The target is a bacterial antitoxin of the HicB family, part of a toxin-antitoxin system. Its site centres on an exposed sheet edge, flanked by an acidic loop and a helix.

Target sequence: MNSLSYKGYSARIEFDAEDELFFGRLAGVSDVVGFHGDSVGNLKQAFHEAVDDYIETCRKLGKPPQKPYSGKMMFRVDPDVHARAAKAADLAGKSLNQWAEDVLSKAAG

Starting minibinder, 88 residues: NKEKKVKKKIKKYKGKKKSEVIKKLSKFITKKLKKIKSKKEFFRLLMRSAREAMKYFSKDVVQEIFISASKKMDGPIIHVNLNGFKNQ

Here is the predicted structure of the unmutated complex.
Amino acid sequence: MNSLSYKGYSARIEFDAEDELFFGRLAGVSDVVGFHGDSVGNLKQAFHEAVDDYIETCRKLGKPPQKPYSGKMMFRVDPDVHARAAKAADLAGKSLNQWAEDVLSKAAG
Amino acid sequence: NKEKKVKKKIKKYKGKKKSEVIKKLSKFITKKLKKIKSKKEFFRLLMRSAREAMKYFSKDVVQEIFISASKKMDGPIIHVNLNGFKNQ
């Protein structure tokens, strides 16, 4: 399982041997949102609830929920690499963004 | 070590008035959390504090402790989903 994602958030999971539980938190944000579970199913449900509760808490406090990553990335690459990527995307019938996301997704796991 | 001190403090308030529990524990927990620089240690103390509090207090009291602590942090929001602790 490479990721838990829900409403644009992802989770970082660790096993806590002392409590014999998986502890989870939202990744990539400065706010600290925690949850836990004793099985994959319970952990996933707790993650979804934590995200929903976090968004509601932000609304009650008058703060916008933090977004972990914008999804906007900029790279400086060799012009030849840029050209080859654009050609590969075109041949695949994809925008450069779609092609790059597919490649990055597979490479990042 | 910090976790043991927090656990002892939480247990000390067993049976105290709801308002006093919320006020004193949120202040104590905030003070300990503010001293932690490592995000991993911060999160671990937070989760273990929530689990310990659930041993002695109702869910609504524990929620209020951490809501109050989040306000005292005057920075990042702190939120802990407490529902899973009941399934242990």

At the start, the binder's third helix lies across target F23 and V32 to F35, with arginines facing target E14, D16, E18 and D19. Binder residues 77 to 81 pair backbone to backbone with target V32 and G34, and binder F85 rests on target H36. All structures and effects on binding here are computed predictions, not measurements. Each round mutates the baseline, meaning the best binder so far.

## Round 1: K39->E + R51->K + I77->V

The K39->E + R51->K + I77->V variant shows better predicted binding and becomes the baseline. In the third helix, K39 sits near the equally positive target R25, whereas E39 forms a salt bridge with it. K51 preserves the bridge to target D19. Loop residue V77 keeps the backbone bonds to target D31 and V32, trading contact with K63 for Y54. Relief of charge repulsion is a plausible cause, but no mutation is tested alone.

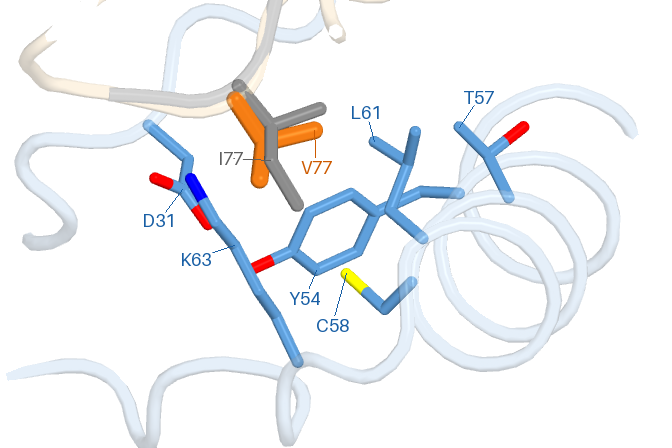
I77->V, with the old side chain in gray, the new in orange, and target D31, Y54, C58, L61 and K63 in blue. Only one of the repeated predictions is pictured each time, with dashes for its possible hydrogen bonds; the text follows the consensus of the predictions, so the two can differ.

## Round 2: F85->Y

For F85->Y, predicted affinity is essentially flat, and the baseline stays. Either ring at this loop position lies against target H36, so the added hydroxyl seems to be tolerated without offering anything useful.

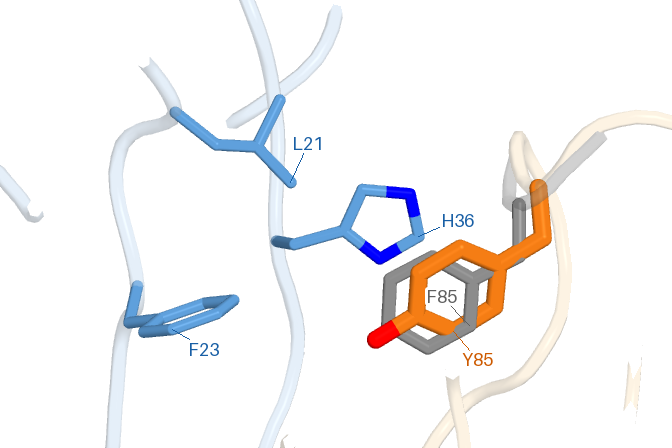
F85->Y beside target L21, F23 and H36.

## Round 3: M47->F

With M47->F, modelled binding comes out far weaker than for the baseline, so methionine stays. Both side chains reach from the third helix to target F23, G34 and F35, but neighbouring binder F43 loses target F23 and G24 and picks up V32. A rigid ring may crowd a space that flexible methionine shares comfortably.

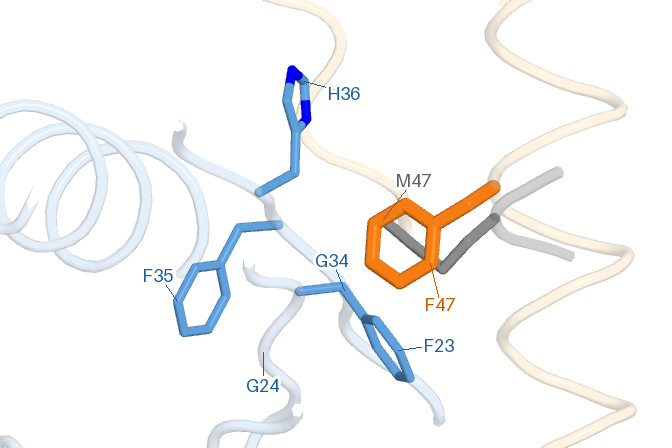
M47->F with target F23, G24, G34, F35 and H36.

## Round 4: K51->A + H79->I + N81->L

The mutations here are K51->A + H79->I + N81->L: predicted binding worsens sharply, and none is kept. Alanine gives up the salt bridge to target D19. Strand residue H79 and loop residue N81 pair with the target backbone at V32 and G34, which their replacements only graze. Losing that pairing probably matters, though the blame cannot be divided. Even backbone bonds can depend on the side chains around them.

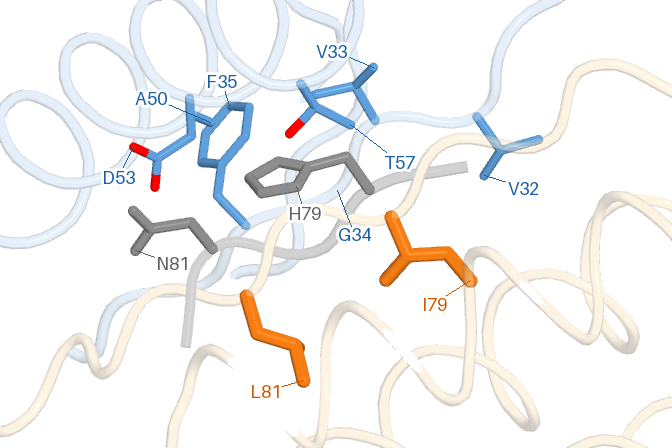
H79->I + N81->L along target V32 to F35, with A50, D53 and T57.

## Round 5: M47->L + I67->Q + N81->G

The M47->L + I67->Q + N81->G variant shows much poorer predicted binding and is dropped. L47 touches the same target residues as methionine, and position 67, in the fourth helix, remains peripheral. G81 retains the backbone bond to target G34 but has no side chain to lay against F35 and A50. That lost packing and glycine's flexibility could both contribute, as could the other mutations.

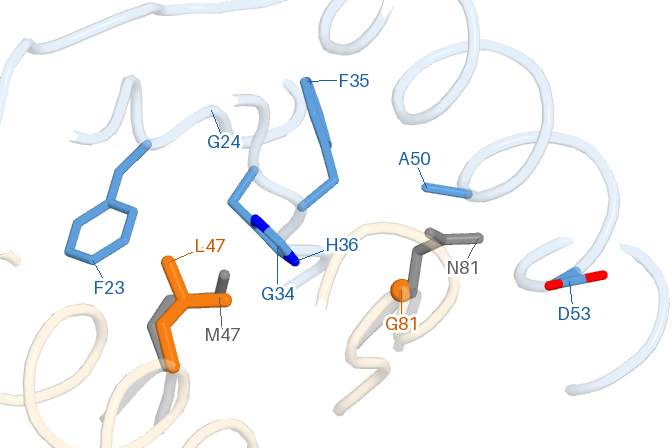
N81->G + M47->L with target F23, G34, F35 and A50.

## Round 6: K51->E

Predicted affinity goes down with K51->E, so lysine stays. A salt bridge to target D19 gives way to a close approach of negative charges, and binder R48 also loses its bridge to target E18. The acidic loop appears to repel an acid placed here.

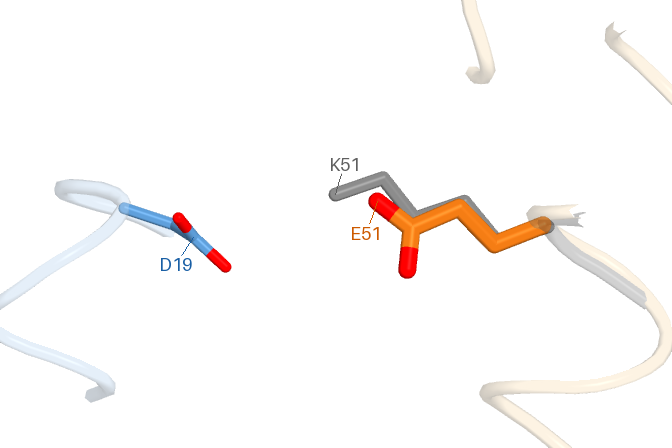
K51->E opposite target D19.

## Round 7: I78->K + N83->T + F85->S

With I78->K + N83->T + F85->S, computed binding is far weaker, and the baseline is unchanged. Strand position 78 has little target contact either way. Loop residue T83 still bonds to target H36 and exchanges a hydrogen bond to E49 for one to D53. S85 only brushes target H36, while binder F42 and F43 lose some sheet contacts. The missing ring at 85 is a reasonable suspect, although this round does not isolate it.

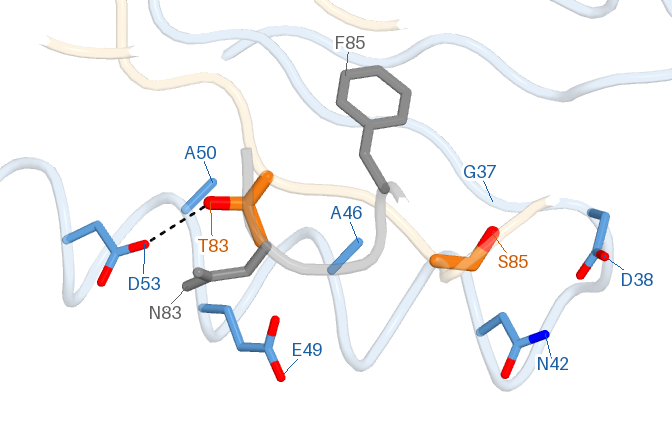
N83->T + F85->S, with the old binder laid onto the new pose, near target G37, D38, N42, E49, A50 and D53.

## Round 8: S70->Y

This round tests S70->Y: predicted binding worsens, and serine is retained. From the fourth helix, serine scarcely reaches target L61, whereas tyrosine lies against it and hydrogen-bonds to K63. Elsewhere, binder K51 loses its packing against target D19. The contacts do not readily explain the decline.

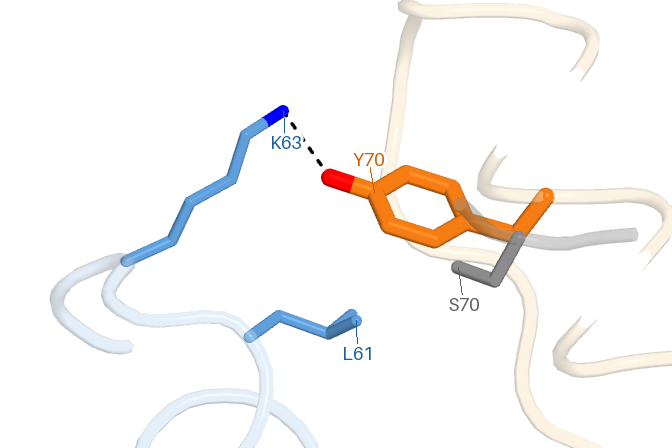
S70->Y beside target L61 and K63.

## Round 9: F43->I

The F43->I variant shows poorer modelled binding and is set aside. Phenylalanine in the third helix spans target F23, G24, R25 and G34, of which isoleucine reaches only R25. Binder L46 also loses target V32. Glycines leave a sheet's surface open, and a broad ring probably covers it better than a shorter, branched side chain.

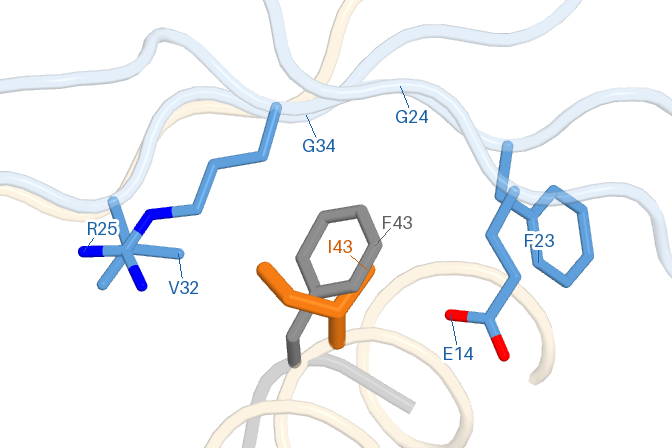
F43->I with target F23, G24, R25 and G34.

## Round 10: R48->K

For R48->K, predicted affinity goes up, and the mutation joins the baseline. Both residues bridge from the third helix to target D16, E18 and D19. Lysine shifts its packing from E18 to D19, and binder R44 gains a bridge to target D16. The slimmer cation may let neighbouring positive side chains share the acidic patch more easily.

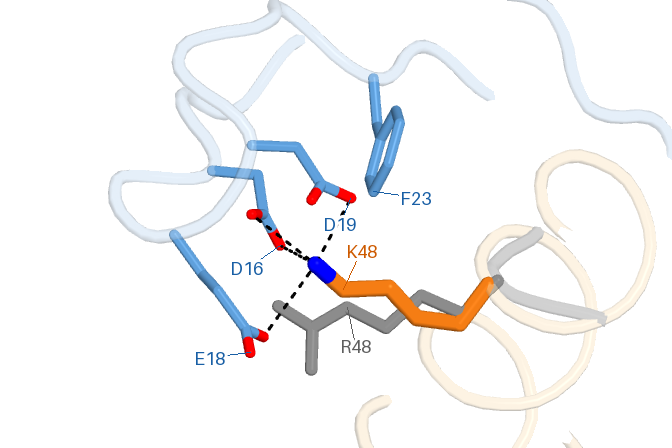
R48->K among target D16, E18, D19 and F23.

## Round 11: K51->H

With K51->H, predicted binding comes out weaker than for the baseline, which keeps its lysine. Histidine still touches target D19 and hydrogen-bonds to it. It is shorter and mostly uncharged at neutral pH, however, so this result and K51->E together suggest that positive charge is what counts here.

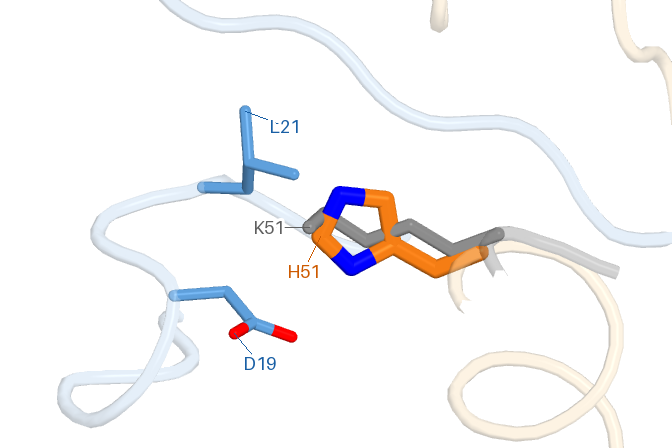
K51->H near target D19 and L21.

## Round 12: G75->E

The mutation here is G75->E: computed binding improves, making this the new baseline. The loop glycine's backbone bond to target K63 disappears, and glutamate makes only glancing contact. Instead, adjacent binder D74 gains a backbone hydrogen bond and a salt bridge to K63. The benefit seems to be indirect, perhaps through a rearranged loop.

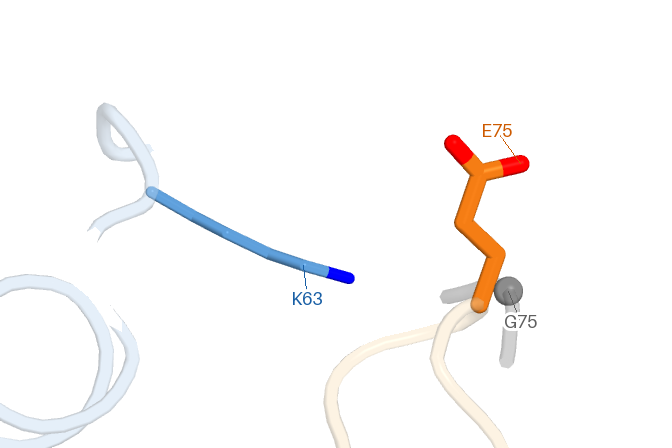
G75->E beside target K63.

## Round 13: F85->N

The F85->N variant shows far poorer predicted binding and is discarded. Where the ring rests on target H36, asparagine finds no lasting contact. Binder F42 also loses target V32, and binder K48 and K51 stop packing against target D19. The ring may therefore help seat the binder well beyond its own loop.

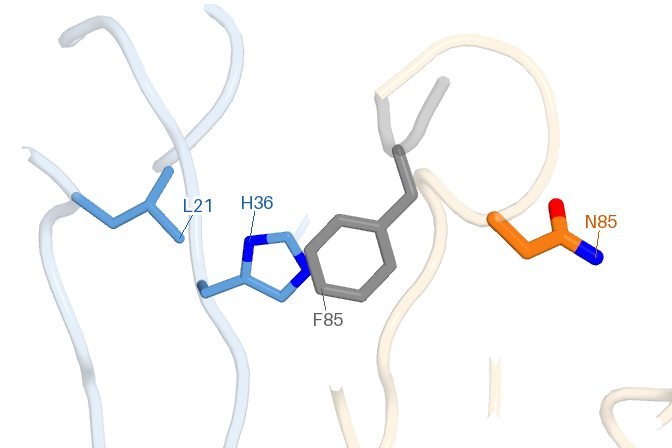
F85->N with target L21 and H36.

## Round 14: H79->Q

Predicted affinity stays about level with H79->Q, so the baseline keeps histidine. Glutamine preserves the backbone pairing with target V32 and G34 and the packing against V33 and D53, and adds a hydrogen bond to T57. Either polar side chain seems adequate while the strand stays paired.

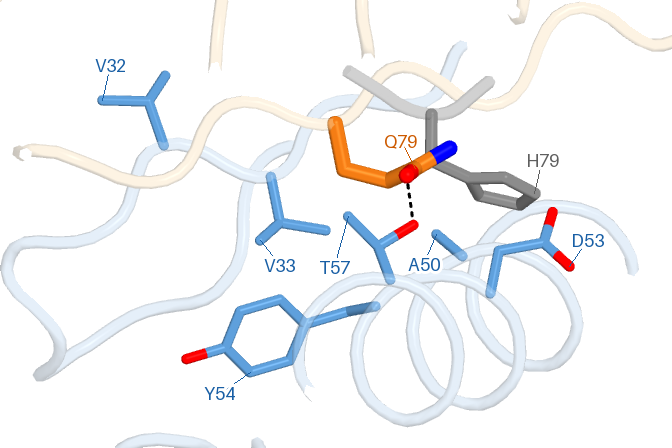
H79->Q with target V32, V33, D53 and T57.

## Round 15: F85->T

With F85->T, modelled binding comes out far weaker, and phenylalanine stays. Threonine still touches target H36, but binder F42, F43 and K71 lose target V32, F23 and L61, respectively. Of the replacements tried at 85, only tyrosine holds up, which suggests a need for a broad aromatic face.

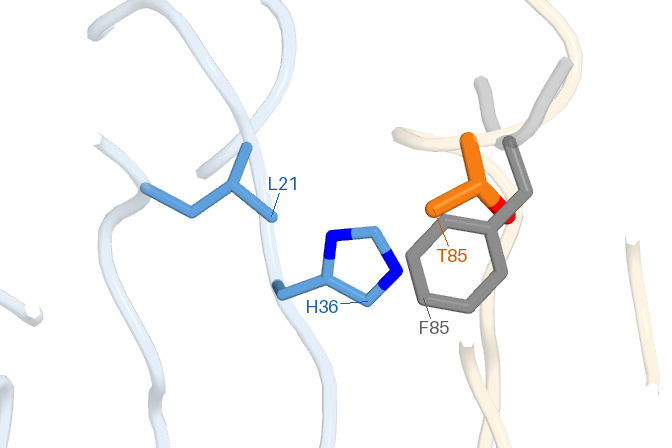
F85->T near target L21 and H36.

## Round 16: E3->Y

This round tests E3->Y: predicted binding holds about steady, and the mutation is not carried forward. In the first helix, E3 sits near the similarly charged target E18, which tyrosine hardly contacts. Binder R44 meanwhile swaps its bridges to target D16 and E18 for one to E14. Either the repulsion is minor or this shift offsets its removal.

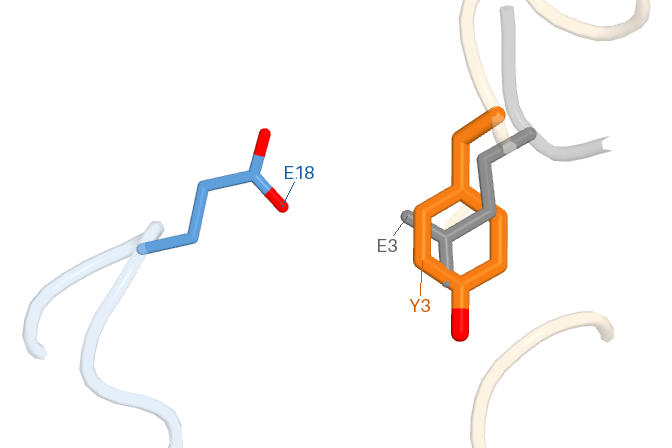
E3->Y beside target E18.

## Round 17: L46->Y

The L46->Y variant shows much poorer predicted binding, so leucine remains. Both side chains meet target V32 from the third helix, but with tyrosine, binder F43 loses target G24 and binder H79 loses target V33. The larger, more polar residue probably disturbs how helix and strand sit together on the sheet edge.

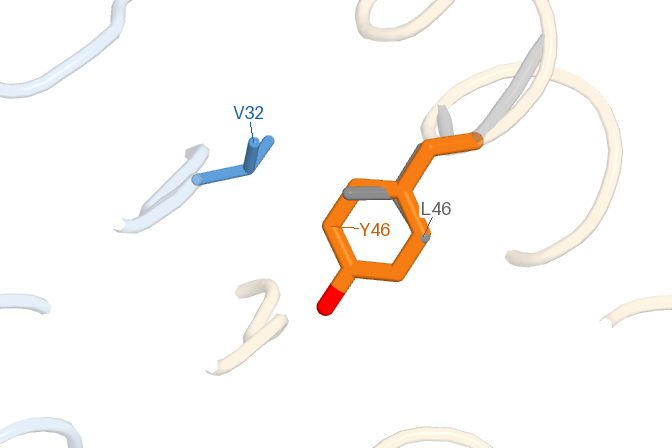
L46->Y at target V32, with the old binder laid onto the new pose.

## What the predictions favor

The best design is the baseline from round 12, carrying K39->E + R48->K + R51->K + G75->E + I77->V. It is predicted to bind far better than the starting design, and its interface is modelled with confidence.

Final sequence: NKEKKVKKKIKKYKGKKKSEVIKKLSKFITKKLKKIKSEKEFFRLLMKSAKEAMKYFSKDVVQEIFISASKKMDEPVIHVNLNGFKNQ

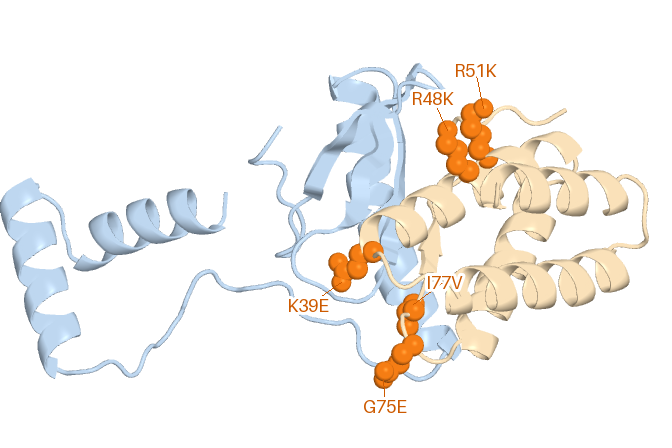
The final complex, with the target in pale blue, the binder in pale orange, and side chains that differ from the start as orange spheres.

The predictions favor a binder that extends the target's sheet, pairing positions 77, 79 and 81 with target V32 and G34. Valine fits at 77, histidine or glutamine at 79, and asparagine at 81, although alternatives at 81 appear only alongside other mutations. Against the sheet, they favor a broad ring at binder 43, leucine at 46 and flexible methionine at 47, with phenylalanine or tyrosine at 85 to meet target H36.

Opposite target D16, E18 and D19, the preference is for positive charge, supplied by binder R44, K48 and K51, with lysine ahead of arginine at 48. Glutamate is favored over glycine at 75, apparently by helping binder D74 engage target K63. The case for binder E39 is less certain, since it is never tested alone and its bridge to target R25 is absent from the final model.

The changes to avoid, on these predictions, are glutamate or histidine at 51, isoleucine at 43, aromatic bulk at 46, 47 or 70, small polar residues at 85, and combinations that undo the strand pairing.